User: The target is the aminotransferase-like plant mobile domain-containing protein from Linum tenue.

Target sequence: MRLPPATIDPGPIDATLLWGHGQHRIDSVWTNEAGDRSYHVRGTTILVPYHELYRPYLEAAGLLSVVPLVPMNPDASLITALVERWRPETSTFHLPCGEITITLEDVVTLSGLAIDGDAVVVDIPDEEWSAICLRLLGRVPVDLVGGVAVVRIVWLRVEFSHLPEDASQEVIEQFARAYALSLIGGVLFPDRSGSTVHLQYLLLIEDWQRAGRFAWGAAVLSYLYREMGRSTLHITHTGTSLAGDLGGWVALLQFWAWERFPHLTPRDSETRAQATEDASPRGL

Starting minibinder: GDYRLYPFRTRNYDVFEIEDDDDVLFVLMLPPNRDRDGDRPVEARQYVFDDDDNDYDLVRRLRFPNYRALRDYVEDGPDDILENARDYLRRRRR

Predicted structure:
Amino acid sequence: MRLPPATIDPGPIDATLLWGHGQHRIDSVWTNEAGDRSYHVRGTTILVPYHELYRPYLEAAGLLSVVPLVPMNPDASLITALVERWRPETSTFHLPCGEITITLEDVVTLSGLAIDGDAVVVDIPDEEWSAICLRLLGRVPVDLVGGVAVVRIVWLRVEFSHLPEDASQEVIEQFARAYALSLIGGVLFPDRSGSTVHLQYLLLIEDWQRAGRFAWGAAVLSYLYREMGRSTLHITHTGTSLAGDLGGWVALLQFWAWERFPHLTPRDSETRAQATEDASPRGL
Amino acid sequence: GDYRLYPFRTRNYDVFEIEDDDDVLFVLMLPPNRDRDGDRPVEARQYVFDDDDNDYDLVRRLRFPNYRALRDYVEDGPDDILENARDYLRRRRR
């Protein structure tokens, strides 16, 4: 399923960024000739198909702007180079051009997610997870019998792939929640496994209007910073996949890097720079 | 080889999700067979996640004389399942 052409356009990326001497300069800065090291960087995708009937709920929750950005495979080399240069103690990247960071304003520009609003906080419910899932999704994952508050992403895909014809309002909302849950737990706040979604996120979308008051963008950035900090603390010679330890919406980091660095707009590329000033190069 | 098997049930299908280090695969069965010890034939569909499509692609359909044969095939060694998925992905990338 494909999203309709977005009526939500995040706006043009600054096209005046200087592009040095192409890929060679970029490779030098980011890889620093670190050789063939490549971290497995997990991107995630929404496997639950989008349906236009979910749109008003996603809009009310403040999540609609992310939907067209999701189909993105991260550039593992670029992400690895950036994470290797992340300094958790200052929350900055230490690059040859100096210290720089992703700001909340960057998150708004790149994703359309709100940076003002209520803190996104997950609580431990006093209701059984099976009862919550039955009420909010109309379905109960079998794995909940084991007491673990996660669901397999594939389970969401298989259960919620086909909205019934003539579905009632209640069923449409349940499917919309499955989609939103996949977005929140599979894209915005993916855990390190990449295969499961934490059910606590379901409580955040119980009430669509309350969800719309959350500062989703602030939460996304905070989560990404924590995940990069963990990855840099585990940058050792273990040989294990660092991508298995990196959660968060890493595509946002890639979008930011493409916008900010002069290698995307070389000095001799004024035509390219001016062409991209009117374009929307974000995630598509 | 190293892999993880996640059997689970949905409303319309029994699912066997197979995950190795870099790939996630699953096999669906249509529909739940209430007589899982019986001799009725079952059909399974094998899918593989294709990063280029950002979705699962159907790799092949498999037929088994009964549910037990399907379960045994999946649980006794998924090397054939994984190799078929890798071959499919290679042909798609050309």
């Amino acid at each position: 399923m494909r999203l309709p052409p977005a009526t939500i356009d995040p706006g043009p990326i600054d096209a005046t960024l200087l592009w040095g001497h192409g890929q060679h300069r970029i490779d030098s800065v980011w890889t620093n000739e670190a050789g063939d090291r490549s971290y497995h960087v997990r991107g995630t995708t929404i496997l639950v198909p989008y349906h236009e009937l979910y749109r008003p709920y996603l809009e009310a929750a403040g999540l609609l702007s992310v939907v067209p950005l999701v189909p993105m495979n991260p550039d593992a080399s670029l992400i690895t180079a950036l994470v290797e240069r992340w300094r958790p103690e200052t929350s900055t990247f230490h690059l040859p051009c100096g210290e720089i960071t992703i700001t909340l304003e960057d998150v708004v520009t790149l994703s359309g997610l709100a940076i003002d609003g209520d803190a996104v906080v997950v609580d431990i419910p006093d209701e059984e997870w099976s009862a919550i899932c039955l009420r909010l999704l109309g379905r109960v994952p079998v794995d909940l019998v084991g007491g673990v508050a996660v669901v397999r992403i594939v389970w969401l895909r298989v259960e919620f792939s086909h909205l019934p014809e003539d579905a009632s309002q209640e069923v449409i909302e349940q499917f919309a929640r499955a989609y939103a849950l996949s977005l929140i737990g599979g894209v915005l706040f993916p855990d390190r496994s990449g295969s499961t979604v934490h059910l606590q996120y379901l409580l955040l979308i119980e009430d669509w209007q309350r969800a719309g008051r959350f500062a989703w963008g602030a939460a996304v950035l905070s989560y990404l910073y924590r995940e990069m900090g963990r990855s840099t603390l585990h940058i050792t010679h273990t040989g294990t996949s660092l991508a298995g330890d990196l959660g968060g919406w890493v595509a946002l980091l890639q979008f930011w890097a493409w916008e900010r660095f002069p290698h995307l707009t070389p000095r001799d590329s004024e035509t390219r720079a001016q062409a991209t000033e009117d374009a929307s190069p974000r995630g598509l | 080889g190293d892999y993880r098997l996640y059997p689970f049930r949905t409303r319309n299908y029994d699912v066997f999700e197979i995950e190795d280090d870099d790939d996630v695969l699953f096999v669906l069965m249509l529909p739940p067979n209430r007589d899982r010890d019986g001799d009725r034939p079952v059909e399974a569909r094998q899918y593989v996640f294709d990063d280029d499509d950002n979705d699962y692609d159907l790799v092949r359909r498999l037929r088994f004389p009964n549910y037990r044969a399907l379960r045994d095939y999946v649980e006794d060694g998924p090397d054939d399942i994984l190799e078929n998925a890798r071959d499919y992905l290679r042909r798609r990338r050309r």

Expert: All structures and binding effects described here are computed predictions, not laboratory measurements.

User: What does F8L/D55Q do to the starting binder?

Expert: Predicted binding is much weaker. Binder F8 lies against target V154 and W155, and binder D55 forms a salt bridge with target R157. The mutations remove a ring and a charge, and the design cannot be placed reliably, so their effects are hard to separate.

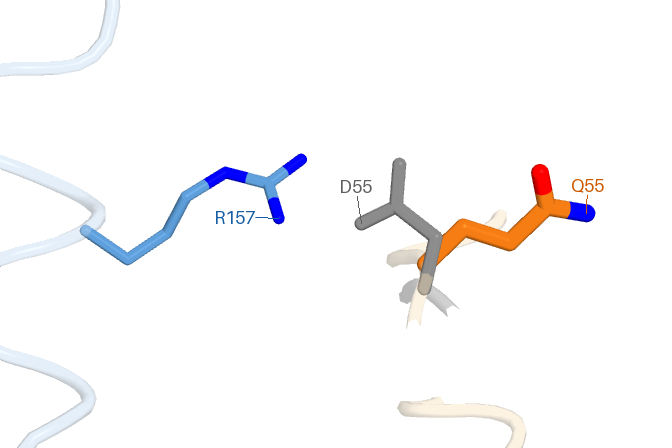
D55Q near target R157, with the old side chain gray, the new one orange and target residues blue. Here and below, any dashes link polar atoms that lie close in one sampled model; the text counts only contacts that most of the models share.

User: What about T10F?

Expert: Computed binding goes down sharply, leaving no dependable binding mode. T10 sits in a binder loop against target V158 and E159, where a phenyl ring may be too bulky.

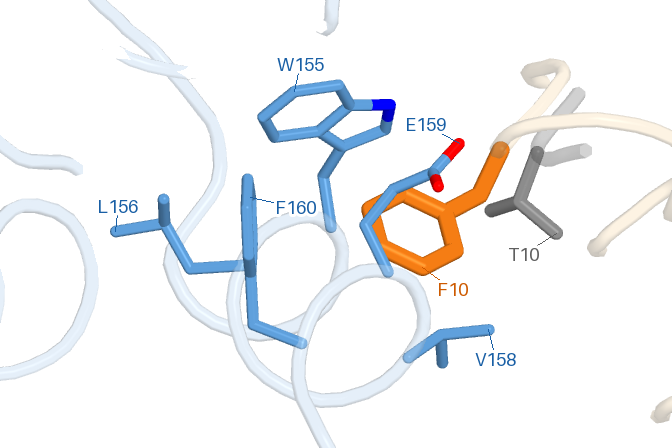
T10F beside target W155, L156, V158, E159 and F160.

User: And Y6K/R9K/R11K?

Expert: This is predicted to destabilize the complex severely. In the template, Y6 rests on target R152, R9 grazes the target, and R11 makes a backbone hydrogen bond to target E159. Lysine at 6 could repel R152, but the design's placement is too uncertain to single out a mutation.

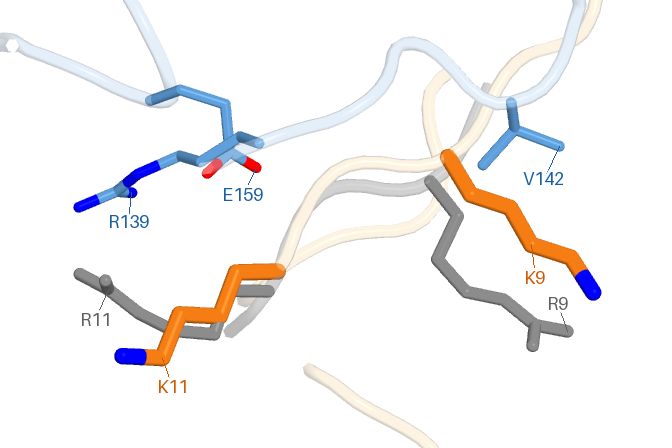
R9K and R11K with target R139, V142 and E159.

User: How does R9H/F26Y/D55T fare?

Expert: Predicted binding is far weaker, with no trustworthy arrangement of the chains. Besides shortening residue 9, it adds a hydroxyl to F26, a strand residue touching the target's nonpolar V154, and removes the charge facing target R157. Any of these could contribute.

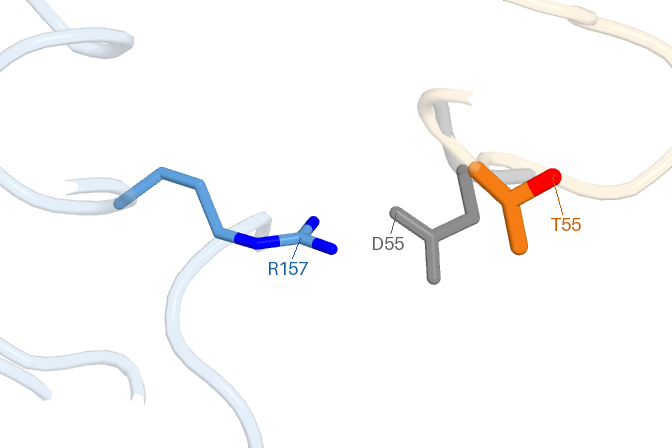
D55T opposite target R157.

User: What happens with Y13R?

Expert: Computed binding drops steeply, and the binder finds no convincing position. Loop residue Y13 only brushes target V158, so the contacts do not explain the loss.

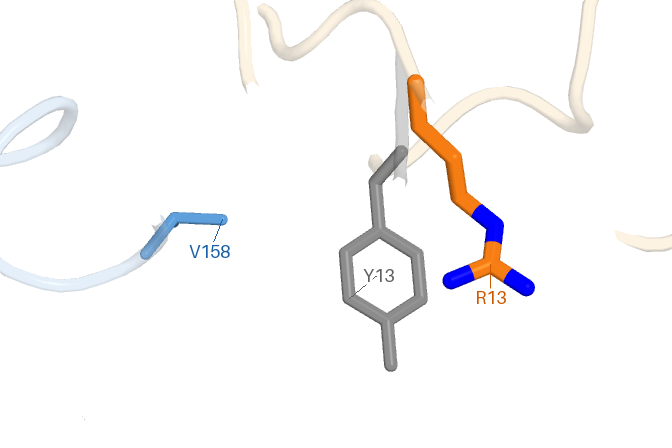
Y13R near target V158.

User: And Y56F?

Expert: Predicted binding is much stronger, and this design becomes the template. In the binder's fifth strand, Y56 touches target L47 and V154, whereas F56 meets V154 and R157. The binder repositions: its L25 and F49 reach target I46, and R9 gains a backbone hydrogen bond to target W155, while E19 loses its bonds to target R152 and S195. Dropping the hydroxyl probably lets the ring settle better against nonpolar surface.

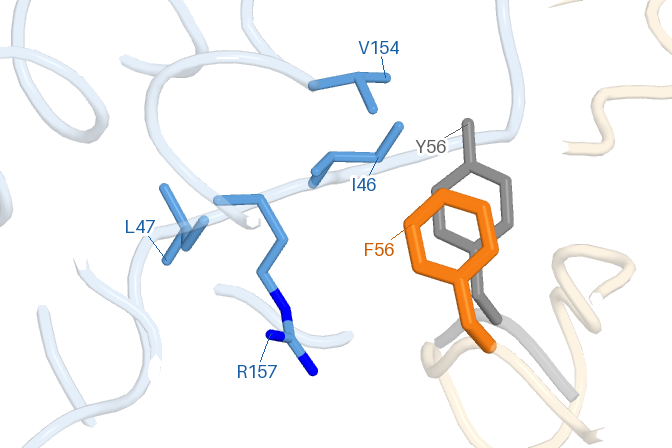
Y56F among target I46, L47, V154 and R157.

User: What does R9F/D55Y do?

Expert: It is predicted to destabilize the complex greatly, and no reliable fit emerges. Rings replace R9, whose backbone bonds to target W155, and D55, which pairs with target R157. Either might crowd the interface.

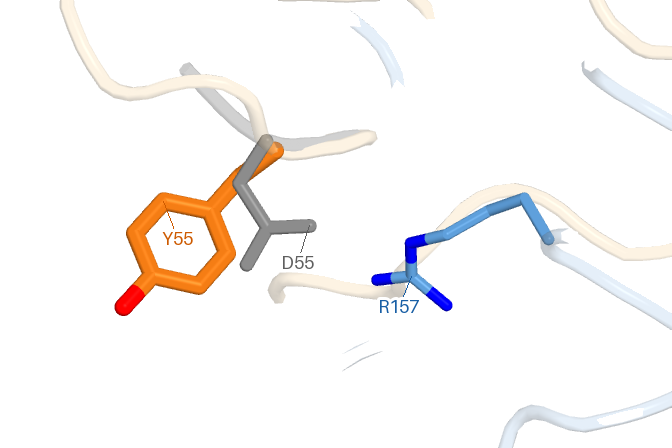
D55Y facing target R157.

User: How about Y6L/D55S?

Expert: Computed binding goes far down. The binder gives up both the first-strand ring against target R152 and the acid facing target R157. With its placement unresolved, neither loss can be ranked above the other.

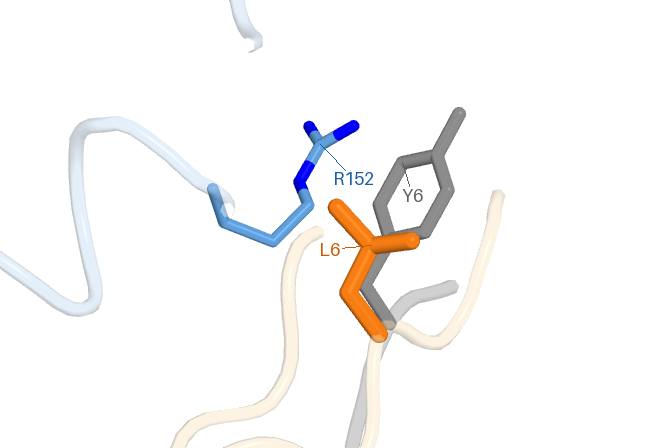
Y6L next to target R152.

User: What about D55P alone?

Expert: Predicted binding is much weaker. The salt bridge to target R157 disappears, and the binder moves, pulling D23 off target H40 and L25 off target I46, although E19 regains R152 and S195. Proline lacks a backbone NH and may distort the fifth strand, so the cause need not be the lost charge.

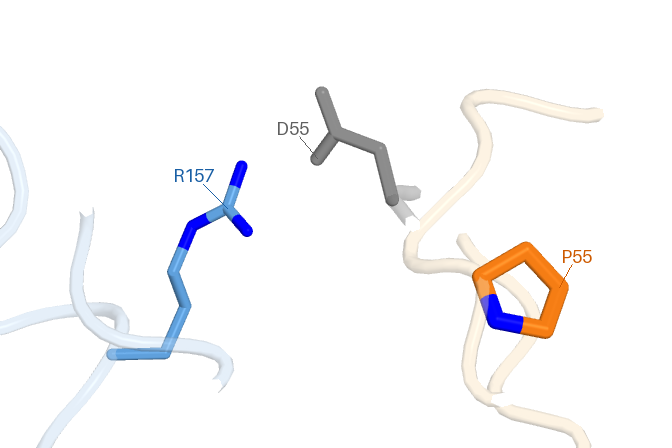
D55P alongside target R157.

User: And R11D/E17Y?

Expert: Computed binding falls heavily, with no credible docked position. Binder R11 lies near both R139 and E159 of the target; aspartate might suit the former but repel the latter. E17Y also removes a second-strand salt bridge to target R152, so either mutation could be responsible.

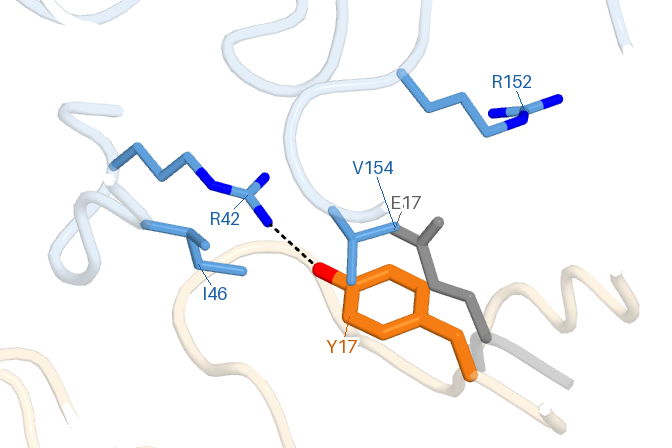
E17Y with target R42, I46, R152 and V154.

User: What comes of L25V/F56Y?

Expert: The pair is predicted to destabilize the complex. V25 misses target I46, which L25 touches, and Y56 keeps target V154 but loses R157. The binder also slides, restoring E19's bonds to target R152 and S195 at the cost of contacts with target H40 and R42. That fits the earlier preference for F56, though L25V may contribute.

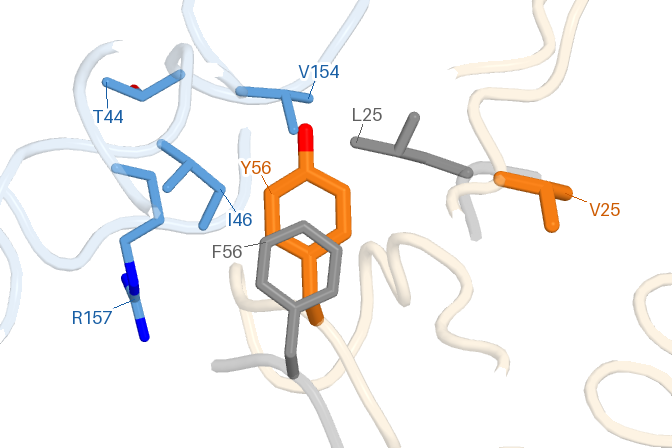
F56Y and L25V with target T44, I46, V154 and R157.

User: How does Y6E/D23L/D51N compare?

Expert: Predicted binding is weaker. N51, in a binder loop, gains hydrogen bonds to target N73 and the G43 backbone. However, E6 leaves target R152, and L23 loses the aspartate's hydrogen bond to target H40 and salt bridge to R42. The binder shifts, bringing F8 onto R152 and L25 off I46. The losses apparently outweigh the gains.

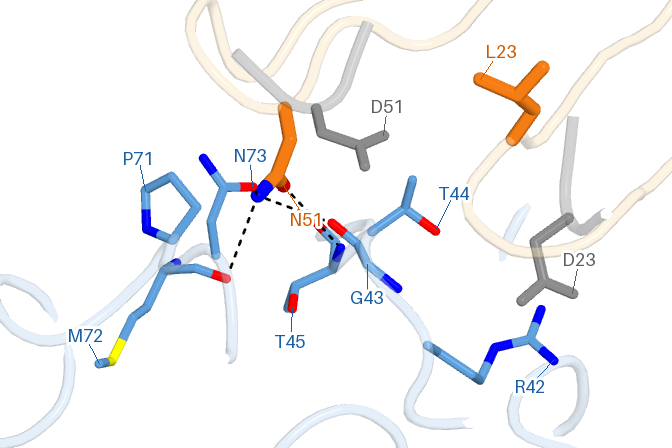
D51N and D23L near target R42, G43, T44, T45, P71, M72 and N73.

User: What about F8H/G38P/D52R?

Expert: Computed binding goes up, and all three mutations enter the template. H8 keeps target W155 and trades V154 for R152. Binder R11 gains a salt bridge to target E159 and contact with F175, and V15 meets target V158, though L25 loosens from I46. In the binder's loops, P38 stays off the target and R52 only skims N73. Histidine's smaller polar ring may suit the site beside R152, but no design isolates it.

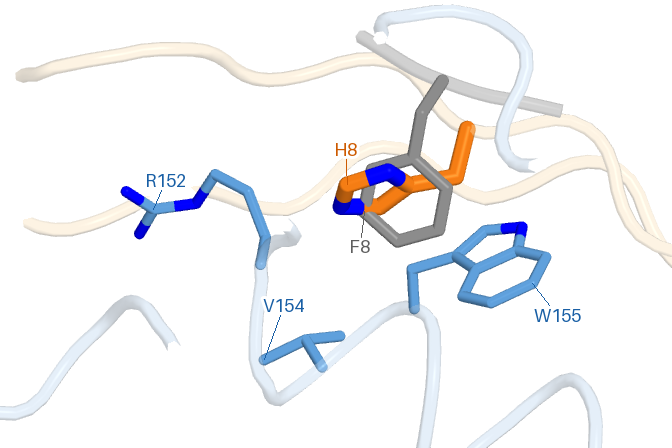
F8H beside target R152, V154 and W155.

User: And V24N/L25V?

Expert: This is predicted to stabilize the complex, making it the new template. In the third strand, V25 sits against target I46, which L25 now only grazes, while neither residue at 24 engages the target. Valine's branched shape suits strands and may fit better here with F56 retained, although N24 could also contribute.

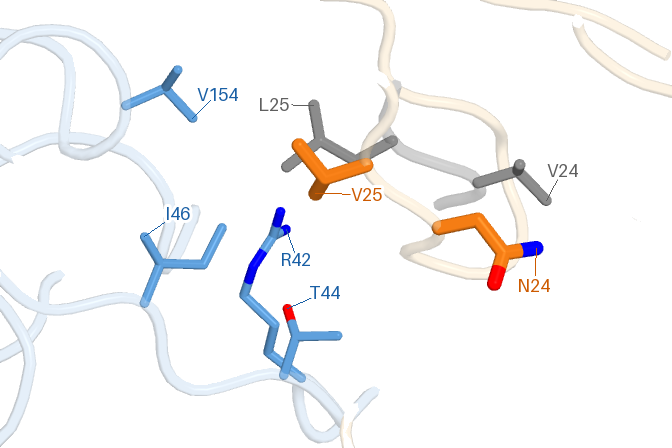
L25V and V24N with target R42, T44, I46 and V154.

User: What does R9Q/D55Q do?

Expert: Predicted binding is essentially unchanged, so the template stays. Q9 preserves the contact with target V142 and the backbone hydrogen bond to W155, which needs no particular side chain. Q55 merely brushes target R157, suggesting that this salt bridge is dispensable here.

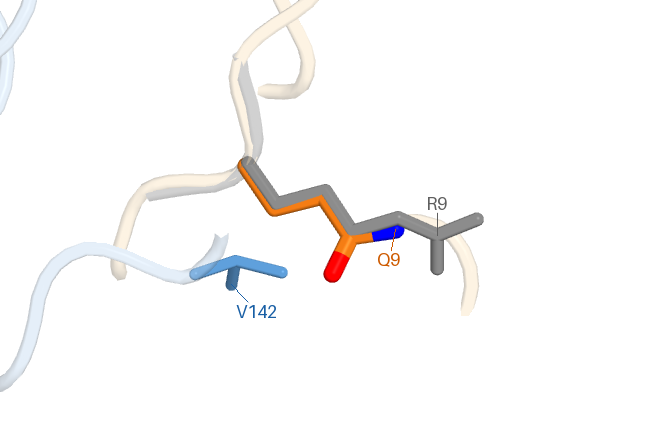
R9Q next to target V142.

User: Which design is best overall, and what does this target want?

Expert: The best carries F8H/V24N/L25V/G38P/D52R/Y56F, with a confidently modelled interface and much stronger predicted binding than the start.

Final sequence: GDYRLYPHRTRNYDVFEIEDDDDNVFVLMLPPNRDRDPDRPVEARQYVFDDRDNDFDLVRRLRFPNYRALRDYVEDGPDDILENARDYLRRRRR

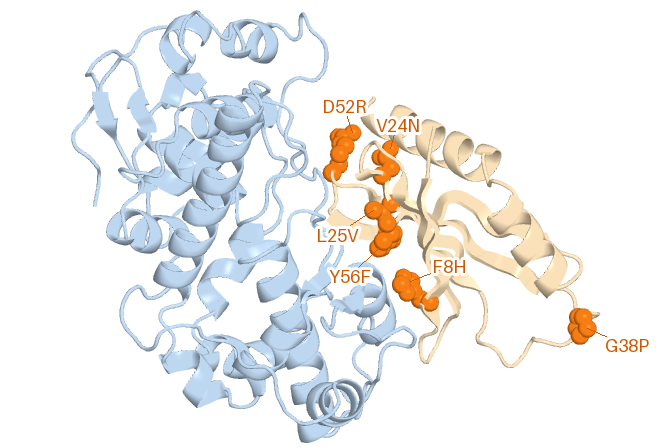
The final complex, with the target pale blue, the binder pale orange and mutated side chains as orange spheres.

The predictions favor nonpolar binder side chains around target I46: V25, F49 and, most clearly, phenylalanine rather than tyrosine at 56. They also favor rings at 6 and 8 against target R152 and W155, compact T10 and V15 against V158, and R11 reaching E159 and F175. Acids at binder 17, 19 and 23 complement target R152 and R42. Most of these preferences rest on contacts and combined mutations, so they remain tentative.

Binder positions 9 and 55 tolerate glutamine together in the final template. The predictions argue against phenylalanine at 10, arginine at 13 and proline at 55.